Designing a minibinder against a LytR/AlgR family response regulator

The target is a LytR/AlgR family response regulator transcription factor from Jiulongibacter sediminis.

Target sequence: MKPSEINNPEEIVFLKGVVNYTELYLDNGTVEVSCTTLKRYEEKLSGFLRVSKSHLVNPKKIVNVATLAGQRYVELRSGNRVPVSRRKKAIIKTALGI

Starting binder sequence: QVNINEFIRRHVLPGGRLTPEGRALAERYVNTLRRRAELDRSLSPRERKAYLNKAYLLRVILDRMPGNVEKIEFIEDDEDGDGRLVIPPKQ

Here is the predicted structure of the unmutated complex.
Amino acid sequence: MKPSEINNPEEIVFLKGVVNYTELYLDNGTVEVSCTTLKRYEEKLSGFLRVSKSHLVNPKKIVNVATLAGQRYVELRSGNRVPVSRRKKAIIKTALGI
Amino acid sequence: QVNINEFIRRHVLPGGRLTPEGRALAERYVNTLRRRAELDRSLSPRERKAYLNKAYLLRVILDRMPGNVEKIEFIEDDEDGDGRLVIPPKQ
């Protein structure tokens, strides 16, 4: 789905930016590879959390936040684990009430 | 002039595997598209981006989506002339 075509953001678990391209990981296990930047998706997906330069996460899909070897992660309902950058740590704490 | 949907139809075996011939062809297409985008001074920025995007999507097919390739769909984006891949879950 393109940023302008998102009608059901609840189906998105997280997005991963790769250079100027974006991978969308959906609830049903589908992955879409889009020729659009992560920033354009971030601008359209209000309420999603930018947890790093390369990851945008649906907060409704987070099941846990953990730290391993000094690195903070968000764990997702899909089983994926996504790293949180140090600059985003305070934002994530506020957004998740922790 | 690479058509990703035509490529998938021609070179994916039953069971979703890419033929050795299809793999070799896709590698050549990736190289040709990238070199054209780099070297052809007559391309507009939009045309150059379209070449690079198509090369990237072919690289994704080659490298990051092993297995059930026959069910991968390419959806063209009428506005930009670009597209996106839709990759269903593995069984």
């Amino acid at each position: 789905m393109k940023p302008s075509e998102i009608n059901n953001p609840e189906e998105i678990v997280f997005l991963k930016g790769v250079v100027n391209y974006t991978e969308l990981y959906l609830d049903n296990g589908t992955v879409e590879v889009s020729c659009t930047t992560l920033k354009r998706y971030e601008e359209k997906l209000s309420g999603f959390l930018r947890v790093s330069k390369s990851h945008l996460v649906n907060p409704k899909k987070i099941v846990n936040v953990a730290t391993l070897a000094g690195q903070r992660y968000v764990e997702l309902r899909s089983g994926n684990r996504v790293p949180v950058s140090r600059r985003k740590k305070a934002i994530i704490k506020t957004a998740l009430g922790i | 002039q690479v058509n990703i949907n035509e490529f998938i139809r021609r070179h994916v075996l039953p069971g979703g595997r890419l033929t050795p011939e299809g793999r070799a062809l896709a590698e050549r297409y990736v190289n040709t598209l990238r070199r054209r985008a780099e070297l052809d001074r007559s391309l507009s920025p939009r045309e150059r981006k379209a070449y690079l995007n198509k090369a990237y999507l072919l690289r994704v097919i080659l490298d990051r989506m092993p297995g059930n390739v026959e069910k991968i769909e390419f959806i063209e984006d009428d506005e930009d002339g670009d597209g996106r891949l839709v990759i269903p879950p593995k069984q």

All structures and shifts in binding described here come from computation, not experiment.

1. The starting design is our first template, and the changes are L52M and I87V. L52, in helix 3, grazes target Y21, while I87, in strand 2, shares a backbone hydrogen bond with target V31. With both applied, predicted binding is greatly reduced. The variant has no reliable placement on the target, and this step cannot tell us which change is responsible.

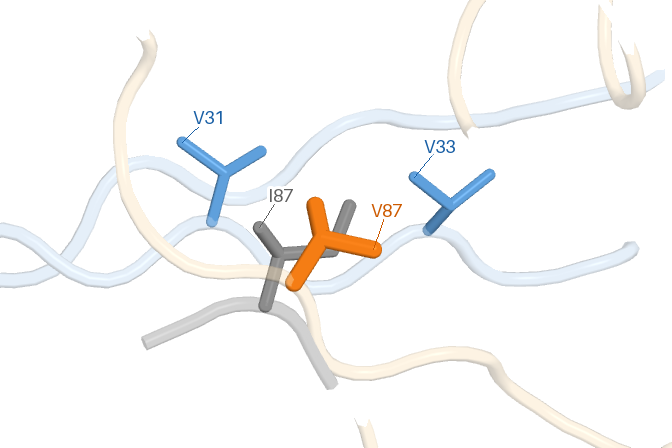
Binder change I87V, with the old side chain in gray, the new one in orange, and target V31 and V33 in blue. Dashes in these pictures mark polar contacts in a single prediction; a bond that most other predictions lack is treated as absent in the text.

2. Next come L57W and G83M. L57, in helix 3, rests against target C35, and G83, in strand 2, brushes target V33 and C35. For this variant, the computed affinity declines steeply. No convincing complex emerges. Both changes add bulk near the same target residues, so crowding is a plausible cause.

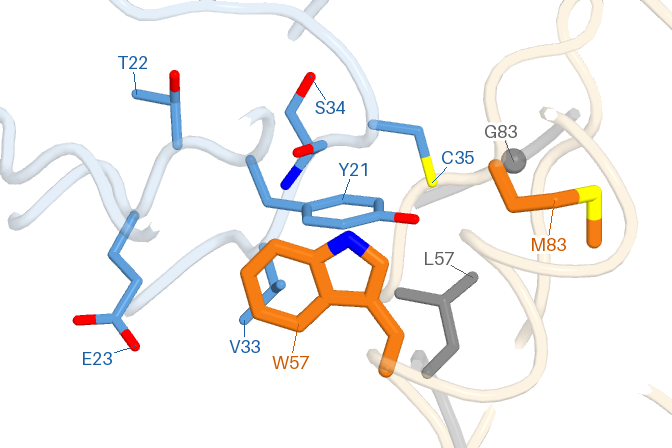
L57W and G83M, laid onto the template's pose, near target Y21, E23, V33 and C35.

3. L85M alters a strand 2 residue whose backbone hydrogen-bonds to that of target V33. Carrying L85M, the binder is predicted to be much weaker than the template. Its position on the target becomes uncertain. Methionine offers the same backbone groups, so the side chain probably matters: branched leucine may seat the strand better than a longer, more flexible chain.

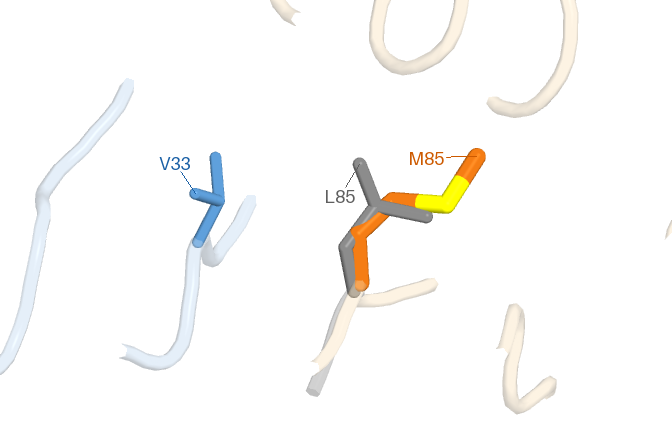
L85M beside target V33.

4. P89R replaces a loop proline that lies against target G29. Applied to the template, it is expected to yield a far looser binder. No dependable bound arrangement is found. A compact, rigid ring may suit the surface at a glycine better than a long, charged side chain does.

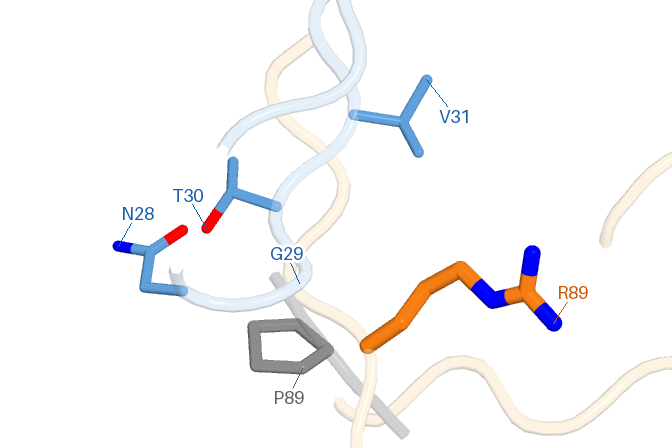
P89R with target N28, G29, T30 and V31.

5. E76P falls in strand 1, where the glutamate makes no lasting contact with the target. The predicted verdict is beneficial, and this variant becomes the template. The proline makes no lasting contact either, so contacts do not explain the gain. It may restrict the binder's backbone to a shape that favors binding.

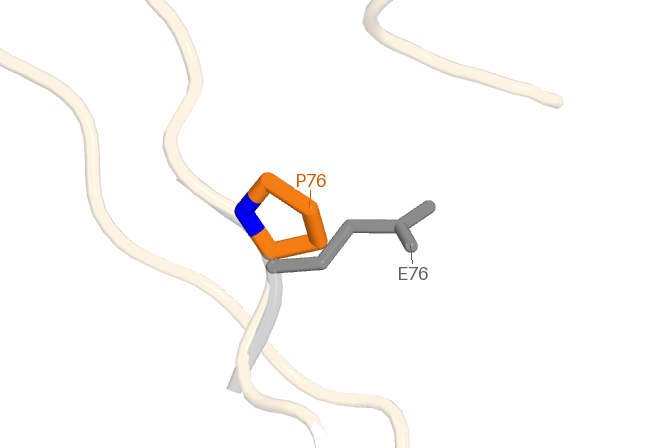
E76P, with no target residue close enough to be drawn.

6. D77E lengthens an acidic loop residue that leans on target K2. In modelled binding, the advantage goes to the template. E77 has no stable target contact, and binder K49 loses a hydrogen bond to the backbone of target C35. Binder L57 and D82 gain contacts with target V33 and C35, respectively, which apparently do not make up for the losses.

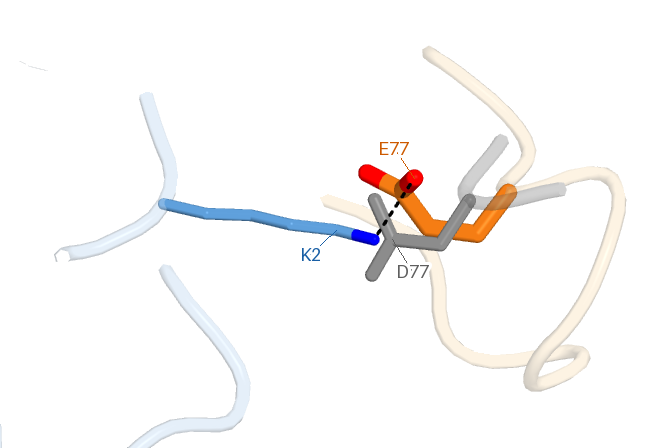
D77E and target K2.

7. Now D77E is paired with R41P. D77 touches target K2, whereas R41, also in a loop, has no persistent partner on the target. With the pair applied, binding is predicted to be reduced. Neither new residue holds a target contact, and the bond from binder K49 to target C35 is again lost. The resemblance to step 6 suggests that R41P does little to offset D77E.

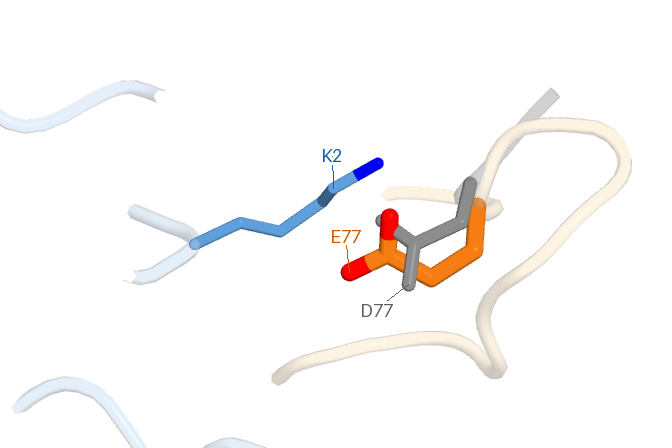
The D77E change of this pair, with target K2.

8. K49P and N53H both lie in helix 3. K49 hydrogen-bonds to the backbone of target C35, while N53 hydrogen-bonds to target Y21 and sits against C35. For this variant, the predicted affinity falls sharply. The complex cannot be modelled with confidence. Proline removes the lysine's donor group and may distort the helix, and histidine may not reproduce the asparagine's bonding geometry. Either could account for the loss.

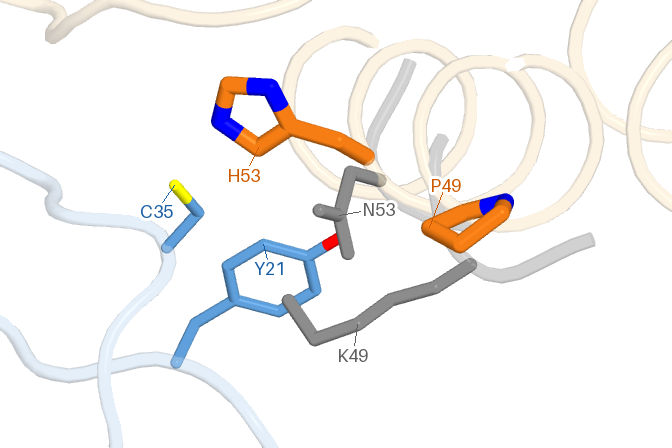
K49P and N53H near target Y21 and C35.

9. G83N and R84G change neighbors in strand 2. G83 lightly touches target V33 and C35, while R84 lies against target M1 and forms salt bridges with target E5 and E32. Carrying both changes, the binder is expected to be far weaker than the template. It finds no clear docking position. Removing the positive charge opposite two glutamates is a likely cost, though adding a side chain at 83 may also interfere.

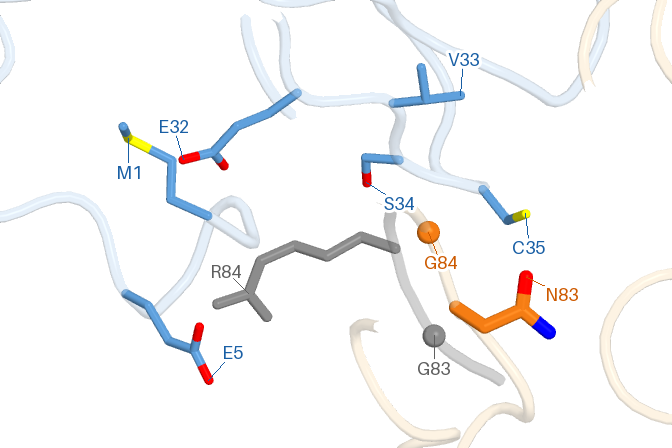
G83N and R84G with target M1, E5, E32, V33 and C35.

10. This step combines R64W and L85I. R64, in helix 3, forms a salt bridge with target E23, and L85 meets target V33 through both a backbone bond and packing. Together the changes yield a much looser binder in the prediction. W64 lies against target E23 and V31 but cannot pair charges, and I85 keeps the backbone bond without the packing. Binder D77 gains a salt bridge to target K2, while binder K49 loses its bond to target C35. The lost interactions seem to outweigh the new ones, although the two changes cannot be separated.

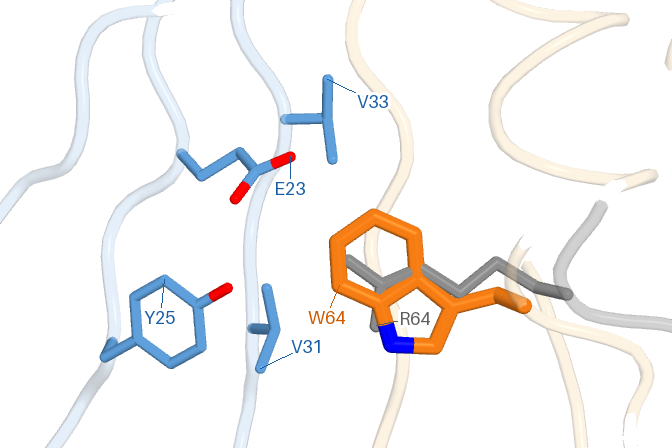
R64W among target E23, Y25, V31 and V33.

11. Consider Y56R with I87L. Y56, in helix 3, rests on target Y21, and I87 both bonds to the backbone of target V31 and nestles against that residue. The computed verdict is strongly detrimental. There is no trustworthy bound structure to inspect. Losing an aromatic partner for Y21 could be responsible, as could moving the side-chain branch at 87.

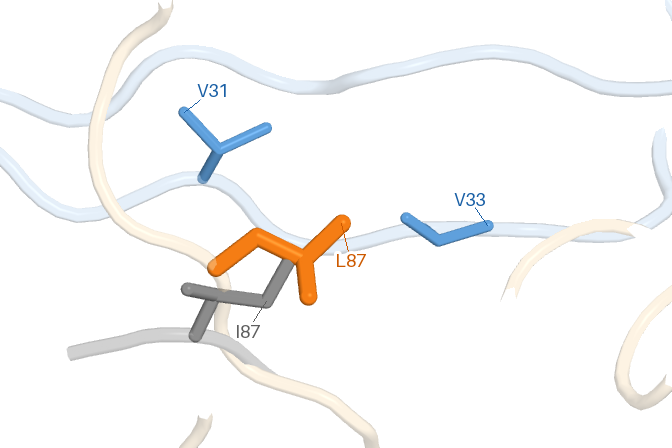
I87L beside target V31 and V33.

12. L57V shortens the helix 3 side chain that meets target C35. Set against this variant, the template has a large advantage in predicted binding. The variant settles into no definite position on the target. Valine has less reach than leucine and is less suited to a helix. Taken with the tryptophan of step 2, which was not tested alone, this suggests that the site prefers leucine's size and shape.

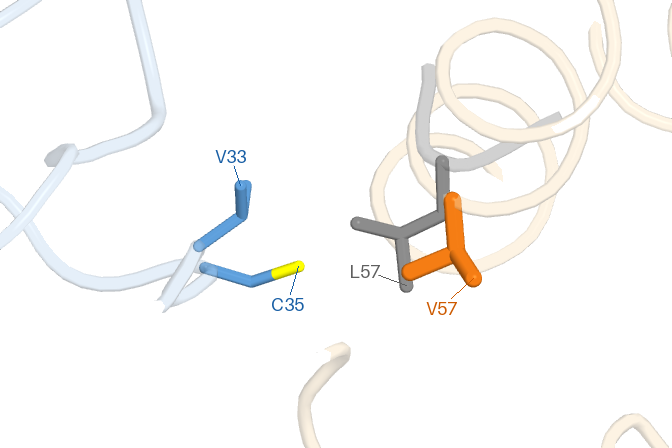
L57V near target V33 and C35.

13. L52Y and Y56F change two helix 3 residues that touch target Y21, L52 only faintly. With both applied, predicted binding is roughly maintained, and the template stays as it is. Y52 makes a hydrogen bond to target Y21 that involves the backbone, and F56 contacts target Y21 and V33. The ring at 56 may matter more than its hydroxyl, though the two changes could also offset each other.

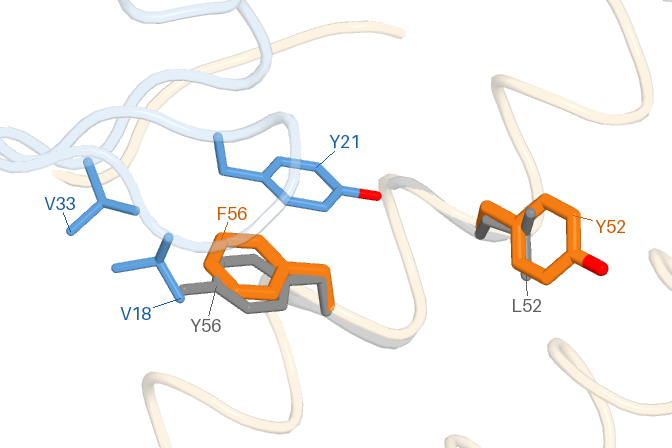
L52Y and Y56F with target V18, Y21 and V33.

14. Here D77E is joined by P88T. D77 leans on target K2, and P88, in strand 2, skims target T30. For this variant, the predicted affinity improves, and both changes enter the template. E77 keeps the K2 contact, while T88 has no lasting one. Binder Y56 gains contacts with target V18 and V33, and binder L57 with target V33. Since D77E alone is unfavorable in step 6, P88T appears to make the difference in this pairing, perhaps by freeing the strand so that helix 3 settles closer.

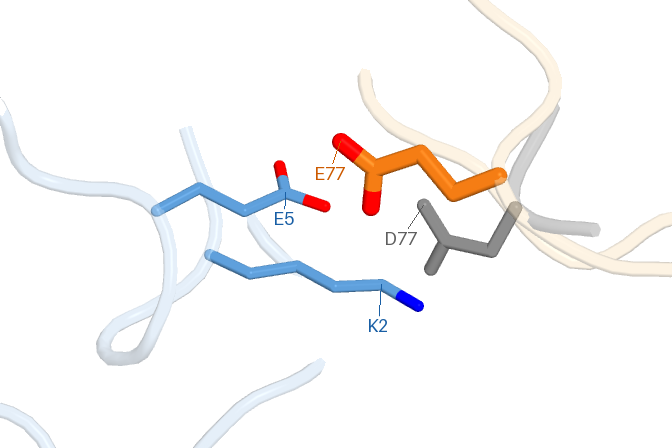
D77E with target K2 and E5.

15. I87V is now made alone, at the residue that pairs with the backbone of target V31 and presses against it. Carrying I87V, the binder is modelled as much weaker than the template. V87 keeps the backbone bond but loses the packing, and binder T88 gains a contact with target T30. Isoleucine's extra carbon probably supplies the reach needed at V31, which may also help explain step 1.

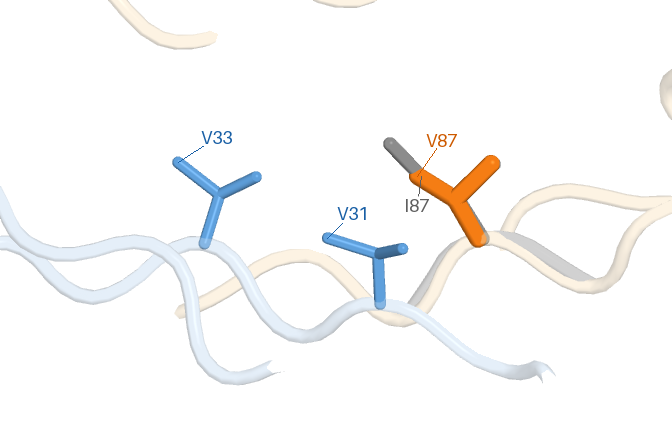
I87V beside target V31 and V33.

16. R84H and I87S both fall in strand 2. R84 touches target M1 and forms a salt bridge with target E32, while I87 holds target V31 by backbone bonding and packing. Applied together, the changes are predicted to yield a far looser binder. No reliable complex results. Histidine is shorter than arginine and mostly uncharged, and serine offers little nonpolar surface, so both may weaken the strand's hold.

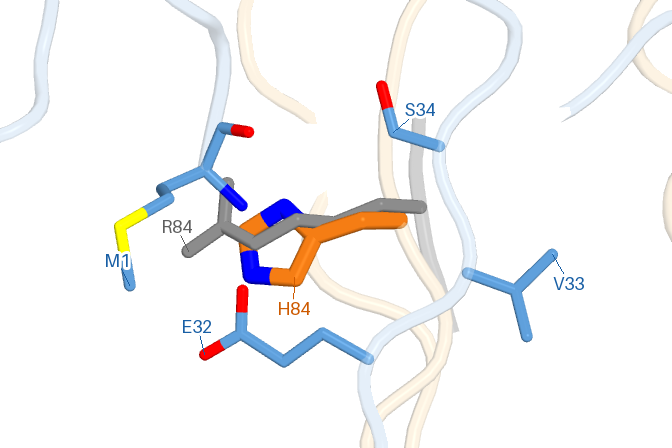
R84H near target M1, E32, V33 and S34.

The best design overall carries E76P, D77E and P88T. It is predicted to bind far better than the starting design, and its interface is modelled with confidence.

Final binder sequence: QVNINEFIRRHVLPGGRLTPEGRALAERYVNTLRRRAELDRSLSPRERKAYLNKAYLLRVILDRMPGNVEKIEFIPEDEDGDGRLVITPKQ

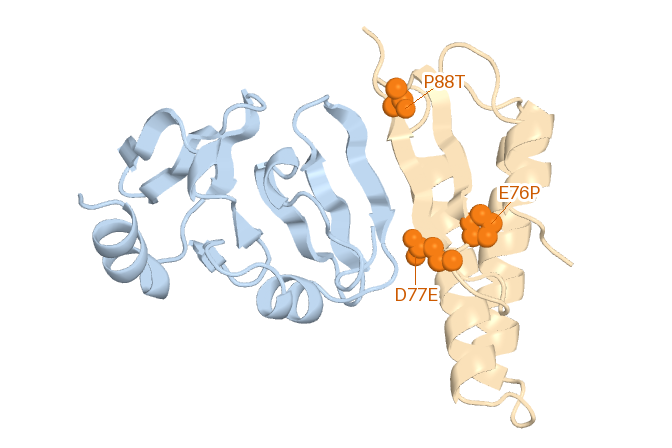
The final complex, with the target in pale blue, the binder in pale orange, and the side chains changed by E76P, D77E and P88T as orange spheres.

The predictions favor a binder that pairs a strand with target V31 and V33 and supports those backbone bonds with closely fitting nonpolar side chains: leucine at 85 and isoleucine at 87. Along this stretch, binder R84 supplies a positive charge for target E32, binder V86 rests against that same glutamate, and binder P89 covers target G29.

Helix 3 carries most of the remaining interface. The favored design has an aromatic ring at 56 for target V18, Y21 and V33, leucine at 57 for target V33 and C35, and valine at 60 for target V33. Polar binder residues flank this patch: K49 bonds to the backbone of target C35, N53 to target Y21, and R64 to target E23 and Y25.

The predicted gains come from the margins of the interface, through proline at 76 and through threonine at 88 combined with glutamate at 77. The predictions argue against D77E on its own, against trading P89 for arginine, and against even conservative swaps at 57, 85 and 87. Less certainly, because the evidence comes from paired changes, they also discourage adding a side chain at 83, disturbing K49 and N53, or giving up the ring at 56 or the arginines at 64 and 84.